The starting design was an 85-residue minibinder, modelled against a polymerase nucleotidyl transferase domain-containing protein from a Candidatus Bathyarchaeota archaeon.

Target sequence: MPGGRWKMRRRCSGSWESRLRELLSGPNVEDLYEGLRGLLEELIARLSPVAVLVAGSLARGEFVRGMSDIDILILVREAPSDEERFSLASVGGVDVEMAIYGVDEVLMMAREGSFFILDALENGAVIYGRLPEGLRAFRRTGGTA

Starting design: DKEREEAVKKFLDENYDEIKDLVKKYGNLSDEDFEKLFELLKKYVVAKIAGKSPEIVKFPNLKNPKVREKLRKYLKKMKKMAGLQ

Predicted starting complex, target first:
Amino acid sequence: MPGGRWKMRRRCSGSWESRLRELLSGPNVEDLYEGLRGLLEELIARLSPVAVLVAGSLARGEFVRGMSDIDILILVREAPSDEERFSLASVGGVDVEMAIYGVDEVLMMAREGSFFILDALENGAVIYGRLPEGLRAFRRTGGTA
Amino acid sequence: DKEREEAVKKFLDENYDEIKDLVKKYGNLSDEDFEKLFELLKKYVVAKIAGKSPEIVKFPNLKNPKVREKLRKYLKKMKKMAGLQ
Repeated sequence: MPGGRWKMRRRCSGSWESRLRELLSGPNVEDLYEGLRGLLEELIARLSPVAVLVAGSLARGEFVRGMSDIDILILVREAPSDEERFSLASVGGVDVEMAIYGVDEVLMMAREGSFFILDALENGAVIYGRLPEGLRAFRRTGGTA
Repeated sequence: DKEREEAVKKFLDENYDEIKDLVKKYGNLSDEDFEKLFELLKKYVVAKIAGKSPEIVKFPNLKNPKVREKLRKYLKKMKKMAGLQ
């Protein structure tokens, strides 16, 4: 891989895999990377999400192996079918909870005061894509939903 | 191992009506969809006790995040009762 200024990839290793690996850099969680990457790769390929956020204790660096779950919020352009809204998987013995919502649905849930959604928007780590402008503006005003 | 599996199955069976009432009160599930969900949760926990990778559980017809939060609490109770963490 060239170390020069070509490609611009060196400047901001913006791949979602790199961001995920950085989030899982601690010794308690680094073994989860390959399993979680594989799980997310499948979801990203199938759903073409607008953004993927990791929330909860993992995002805050407070993850406790054996006690904590991994929470993932997956934002899609159009509201998904009911069969695609919530999934539970296991990676390295850790429960991984995946919530899949349309952007408009997330906006409505944030305005209704959903603690999960508000916490994910405020404290979550965006590993894939970008938050839509409407959600960034909401988060940027910092107010109550 | 087998003892823990039997304990989880007994716990789930003993709490079947409470879990059903919770899901039906806050979720929009038919009896058939609930039965399917309940069996998937049982298989999921049993696989984890056995040290295996369970199949992904997709929760049909669960739009309401409050139902998700309550089911998550039940899952944690089941894991604690079975000696899983």

The binder laid a loop along the edge of a target strand, with its V57 and F59 making backbone hydrogen bonds to the target's L88 and F86. From its second helix, Y44 and K48 gripped the target around A89, S90 and D95. From its third, R68, R72 and K79 faced an acidic patch formed by the target's D69, D71, D95 and E97.

All structures and binding outcomes here are computational predictions, not measurements. Each candidate was built on the incumbent, the best design up to that point.

The first candidate changed R to F at position 68, where the arginine formed salt bridges with the target's D71 and E97 and rested against F86 and F116. Predicted engagement of the target intensified, and the mutation was kept. The phenylalanine gave up the salt bridges and settled against the target's F86 and A99. This partly greasy spot probably rewarded a buried ring more than a charge.

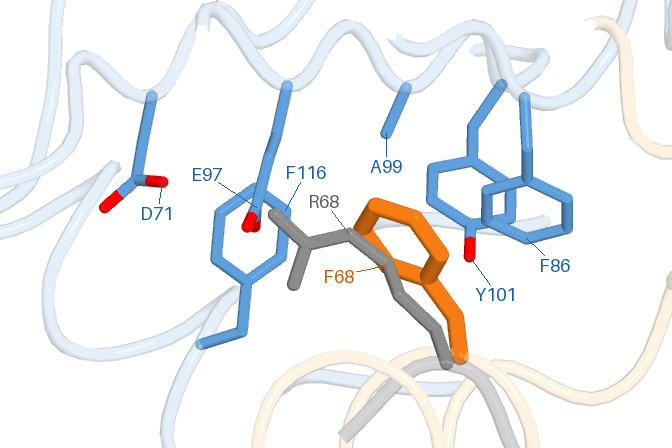
R to F at position 68 near the target's D71, F86, E97 and A99, with the old side chain gray, the new one orange and target residues blue. These views use one predicted model apiece and draw its polar contacts as dashes; a bond that most other predictions lack is treated as absent in the text.

Next came P to A at position 54, K to R at 63 and R to A at 72. The proline touched the target's S90, the lysine D82 and R85, and the arginine paired with D71 and E97. The trio was expected to weaken binding severely and was dropped. No reliable pose emerged. Removing a positive charge from the acidic patch is a plausible cause, though the mutations were not separated.

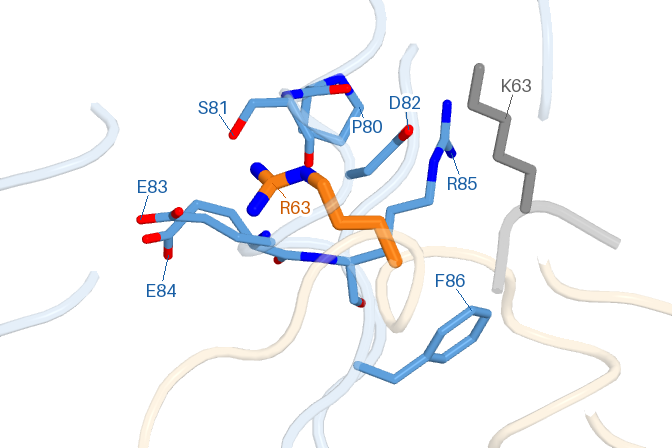
K to R at position 63, overlaid on the earlier pose near the target's D82 and R85.

Another candidate paired L to F at position 22, which had no consistent target contact, with R to K at 72, the partner of the target's D71 and E97. With both built in, the target was predicted to find the binder a tighter partner, and both stayed. The lysine preserved the salt bridges, F22 remained off the interface, and the binder's E69 lost a hydrogen bond to the target's S114. These contacts do not explain the gain.

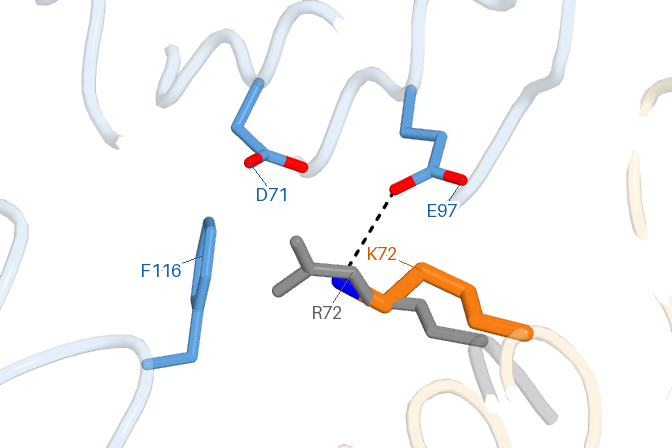
R to K at position 72, with the target's D71, E97 and F116.

K to E at position 43 reversed a charge in the second helix that made no lasting contact with the target. The computed verdict was beneficial, and the mutation was carried forward. The glutamate made no lasting contact either, so any effect was probably indirect, perhaps through charge balance in a lysine-rich binder.

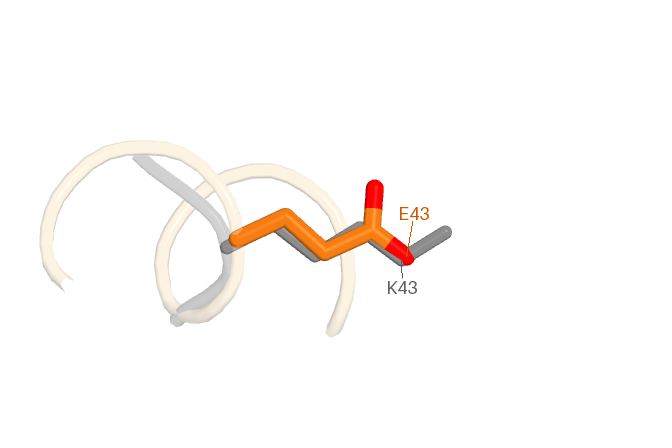
K to E at position 43, with no target residue close enough to draw.

K to R at position 58 altered a loop residue that paired with the target's E84 while lying near the like-charged R46. Predicted binding went down, so the lysine stayed. Arginine kept both the attraction and the repulsion, and the binder's N61 newly touched the target's D82. The contacts offer no clear reason for the decline.

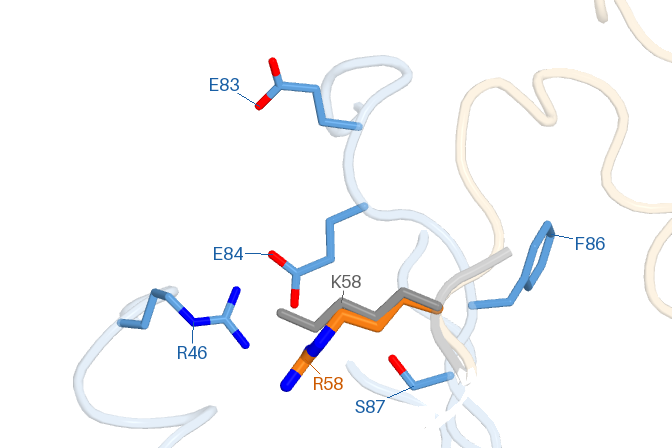
K to R at position 58, with the target's R46 and E84.

The following candidate made Y to W at position 44 and F to N at 59. The tyrosine lay across the target's L88 to S90 and hydrogen-bonded to D95 and the A89 backbone, while the phenylalanine covered F86 and S87. Relative to the incumbent, the modelled interaction was far weaker, and the pair was discarded. No dependable pose was found. Tryptophan lacks tyrosine's hydroxyl and asparagine offers little nonpolar surface, so either could have been responsible.

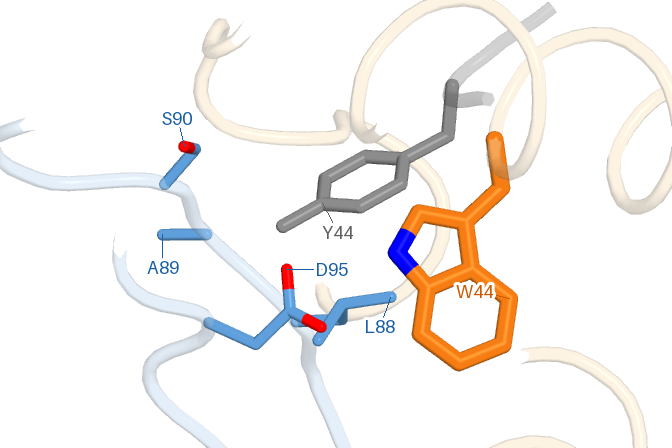
Y to W at position 44, overlaid on the earlier pose beside the target's L88, A89, S90 and D95.

F to I at position 38, N to S at 64 and P to E at 65 arrived together. The phenylalanine had no regular target contact, the asparagine grazed the target's F86, and the proline brushed F86, Y101 and M109. Computed engagement intensified, and all three joined the incumbent. The glutamate leaned on the target's M109 and hydrogen-bonded to S114, while S64 still only grazed F86 and I38 stayed away. The binder's V57 also nestled against the target's L88. The new hydrogen bond may have helped, but the credit belongs to the set.

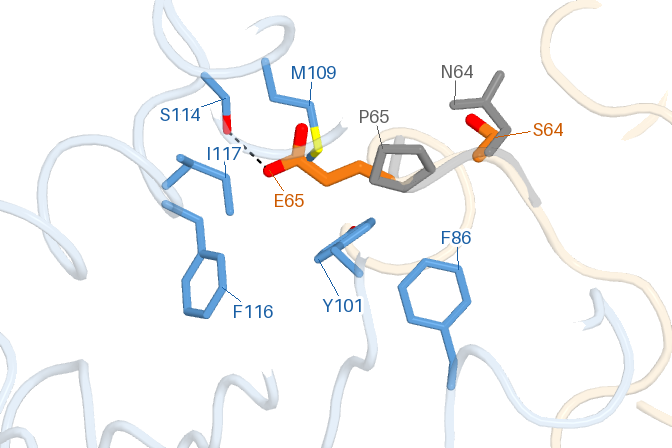
P to E at position 65 and N to S at 64, with the target's F86, Y101, M109 and S114.

Then came G to D at position 27, away from the interface, and K to R at 76, which formed a salt bridge with the target's D69. The pair was expected to improve binding and was adopted. The arginine kept that bridge, and D27 made no steady contact. The binder's F68 spread onto the target's E97 and M98, although its K72 lost the bridge to E97 and its loop shed some packing. A small reseating may account for the gain.

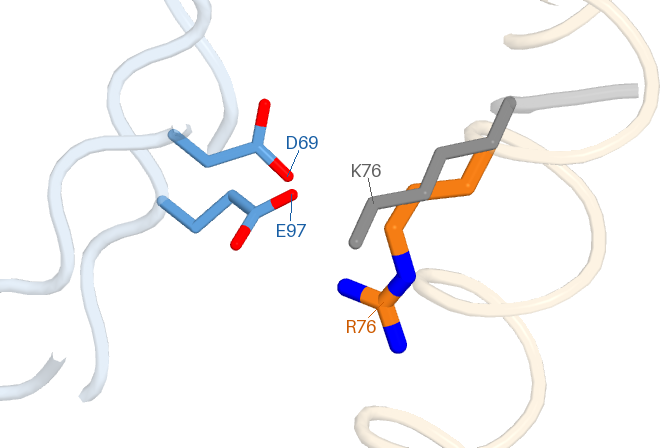
K to R at position 76, with the target's D69 and E97.

E to V at position 55 replaced a loop residue that only skimmed the target's L88. The target was predicted to find this binder a looser partner, so the valine was not kept. It touched the target's A89, and neighbouring binder residues gained contacts with S90, but the binder's V57 lost its backbone hydrogen bond to L88. Disturbing the strand pairing probably cost more than the new contacts returned.

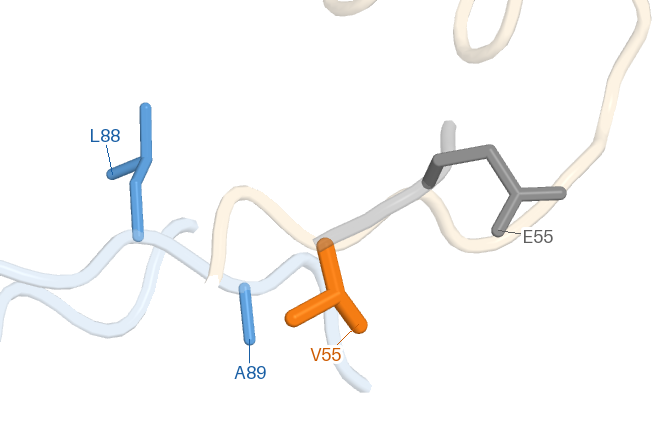
E to V at position 55, with the target's L88 and A89.

E to D at position 55 shortened that same glutamate beside the target's L88. The computed verdict was inconsequential, and the incumbent stood. Aspartate skimmed L88 just as lightly, and new hydrogen bonds from the binder's N61 and Q85 brought no clear benefit. Either acid seemed to suit this mostly exposed position.

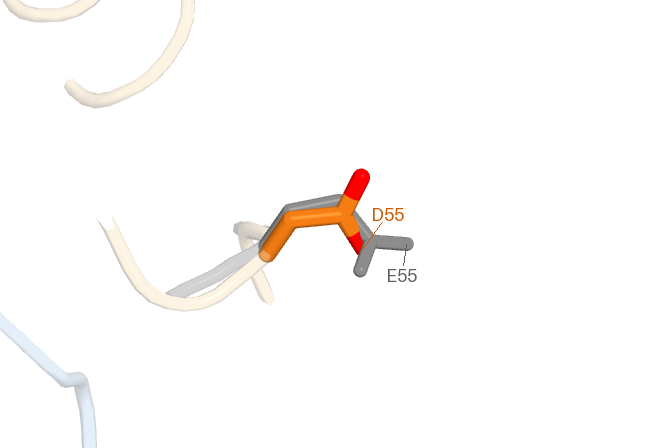
E to D at position 55, with no target residue near enough to show.

The next candidate combined I to Y at position 56 with E to Y at 65. The isoleucine lightly touched the target's L39, L88 and A89, and the glutamate met Y101, M109 and S114. Predicted binding went down sharply, and neither mutation was retained. The binder had no trustworthy pose. One or both rings may have been too bulky for their sites.

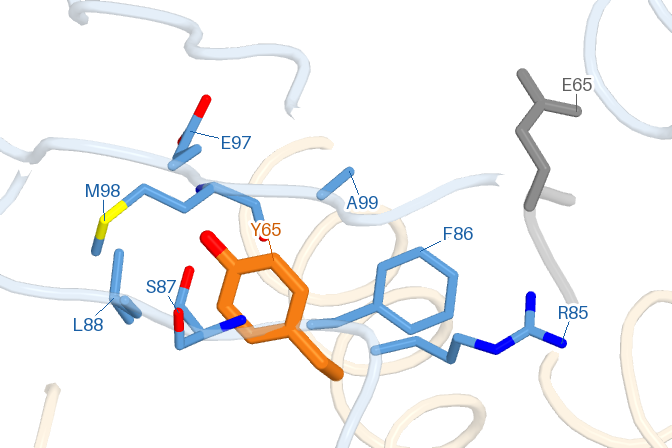
E to Y at position 65, overlaid on the earlier pose with the target's F86, M98 and A99.

P to L at position 54 and L to Y at 75 changed residues resting on the target's S90 and L88, respectively. The pair made the modelled interaction much weaker than the incumbent's and was set aside. Both contacts survived, and the new tyrosine even hydrogen-bonded to the target's D95. However, the binder's Y44 lost its packing on D95, and its F68 left E97 and M98. The larger ring may have crowded the interface, or the loop may have missed proline's stiffness.

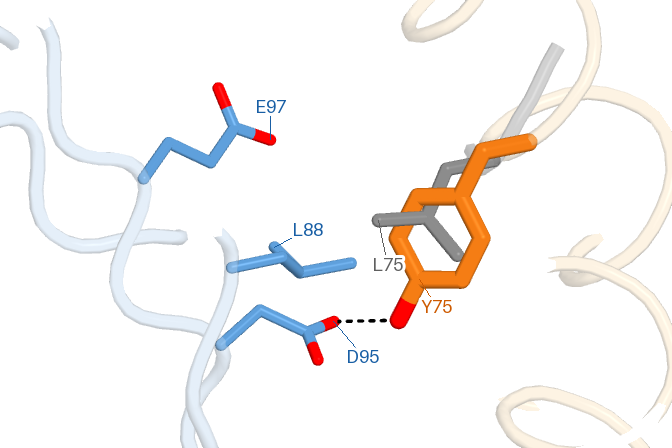
L to Y at position 75, with the target's L88, D95 and E97.

Y to R at position 44 and F to G at 59 revisited the aromatics that sat on the target's L88 to S90 and D95, and on F86. Predicted engagement waned dramatically, and both original residues stayed. No convincing pose remained. Arginine probably could not reproduce the tyrosine's fit, and glycine both removes a side chain and loosens the backbone. With these positions again changed together, their separate importance remained unknown.

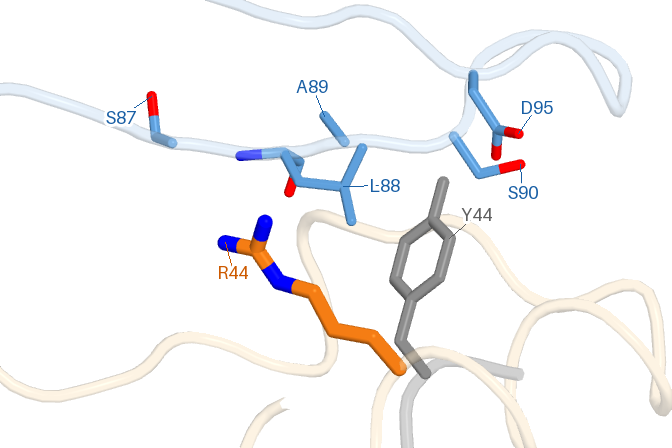
Y to R at position 44, overlaid on the earlier pose near the target's L88, A89, S90 and D95.

S to M at position 64 enlarged a loop residue that made only glancing contact with the target's F86. This was expected to weaken binding greatly and was rejected. The model could not place the binder with confidence. Serine and the original asparagine are both small, polar residues that often cap a helix, so methionine may have unsettled the start of the third helix.

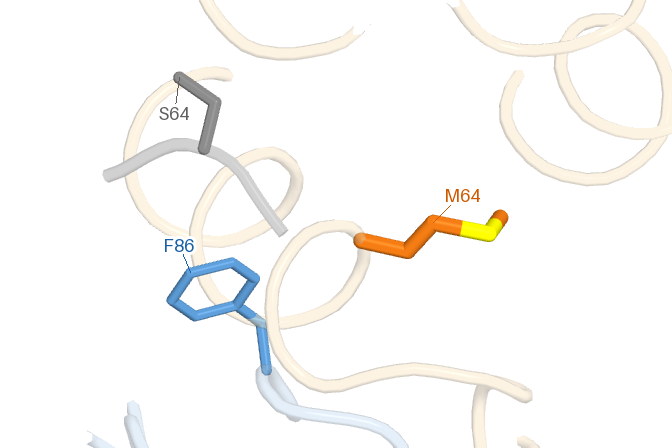
S to M at position 64, overlaid on the earlier pose beside the target's F86.

Another pairing was V to S at position 57 and K to H at 79. The valine's backbone bonded to the target's L88, and the lysine bridged D69 and D95. The target was predicted to find the result a far looser partner, and the incumbent held. No firm pose was obtained. Serine favors a strand less than valine, and histidine is shorter than lysine and mostly uncharged, so both contacts may have suffered.

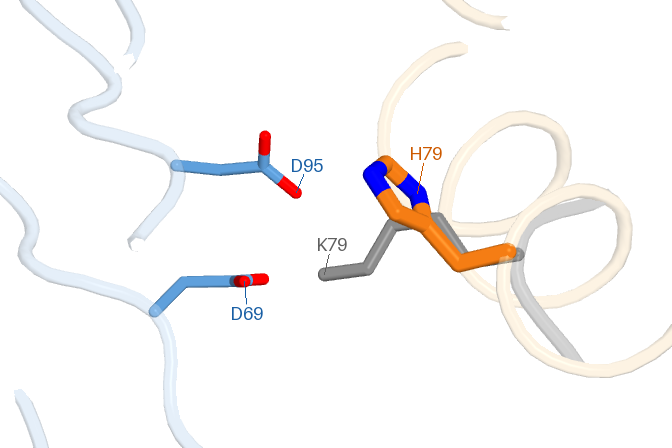
K to H at position 79, overlaid on the earlier pose with the target's D69 and D95.

V to I at position 57 came with K to L at 58. The valine paired with the target's L88, and the lysine lay against E84, near R46. The computed verdict was detrimental, and the pair was left behind. Isoleucine kept the backbone bond and added packing on L88, but leucine left E84 and merely brushed F86 and S87. The binder's F68 also lost the target's A99. Those losses may have outweighed the extra packing.

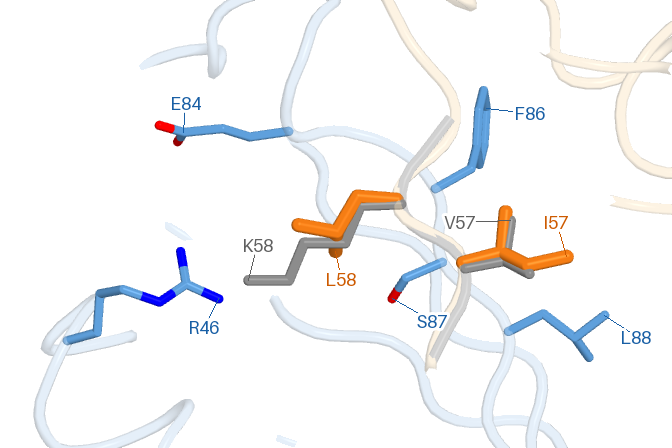
K to L at position 58 and V to I at 57, with the target's R46, E84, F86 and L88.

A further candidate made Y to H at position 26, S to N at 64 and F to R at 68. The tyrosine was off the interface, the serine grazed the target's F86, and the phenylalanine covered F86 and E97 to A99. Predicted binding fell steeply, and none was kept. H26 made no steady contact, and N64 grazed F86. The arginine paired with D71 and touched F86 and F116 but abandoned E97 to A99, while the binder's K79 lost the target's D69. This fits the earlier preference for phenylalanine at 68, though the other mutations may have contributed.

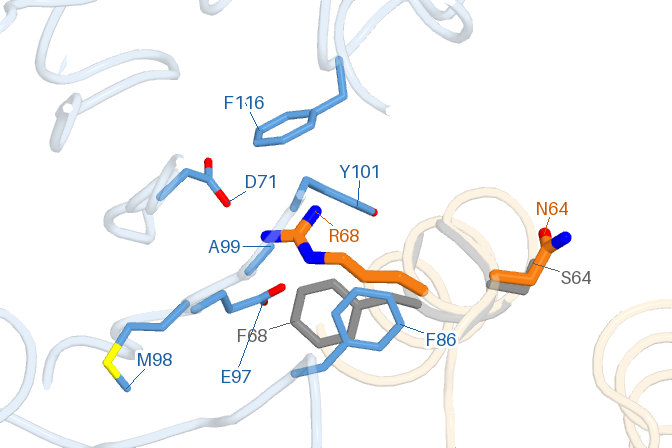
F to R at position 68 and S to N at 64, with the target's D71, F86, A99 and F116.

E to F at position 55 put a ring in place of the glutamate that skimmed the target's L88. Relative to the incumbent, the modelled interaction was weaker, so the glutamate remained. The phenylalanine packed against the target's S90 and made a backbone hydrogen bond to it, but the binder's P54 lost S90, its E65 lost Y101 and its F68 lost M98. Like valine, this nonpolar residue appeared to pull the loop into a less favorable arrangement.

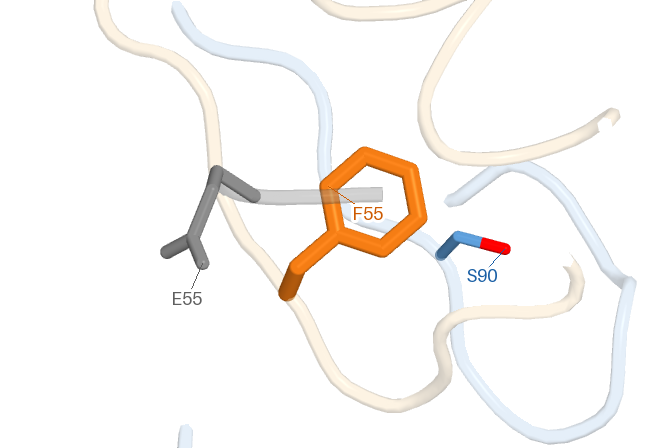
E to F at position 55, with the target's S90.

The best design overall was the one completed by G to D at position 27 and K to R at 76. It also carried F22, I38, E43, S64, E65, F68 and K72, and was predicted to bind far better than the start, with a confidently modelled interface.

Final design: DKEREEAVKKFLDENYDEIKDFVKKYDNLSDEDFEKLIELLKEYVVAKIAGKSPEIVKFPNLKSEKVFEKLKKYLRKMKKMAGLQ

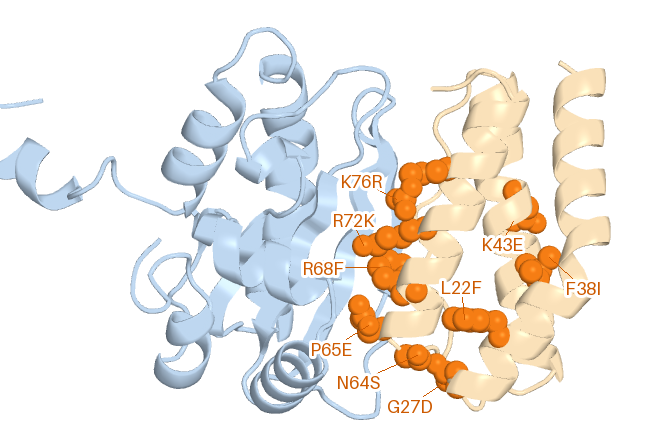
The whole final complex, with the target pale blue, the binder pale orange and side chains that differ from the start as orange spheres.

For this target, the predictions favor a binder that pairs its backbone with the target's F86 and L88, as V57 and F59 did here. They favor phenylalanine at position 68 against the target's F86 and A99, the clearest single gain at the interface. They also favor long, positive side chains at 72, 76 and 79, facing the target's D69, D71 and D95. The binder's Y44 and K48 held the region around the target's S90 and D95, its L75 covered L88, and its E65 reached M109 and S114, although none of these was tested alone.

In the binder's loop, the predictions favor lysine at 58, an acid at 55 and a small polar residue at 64. They argue against nonpolar residues at 55, methionine at 64, replacing the aromatics at 44 and 59 together, and adding bulk that gains a local contact while shifting the strand pairing or the packing around it.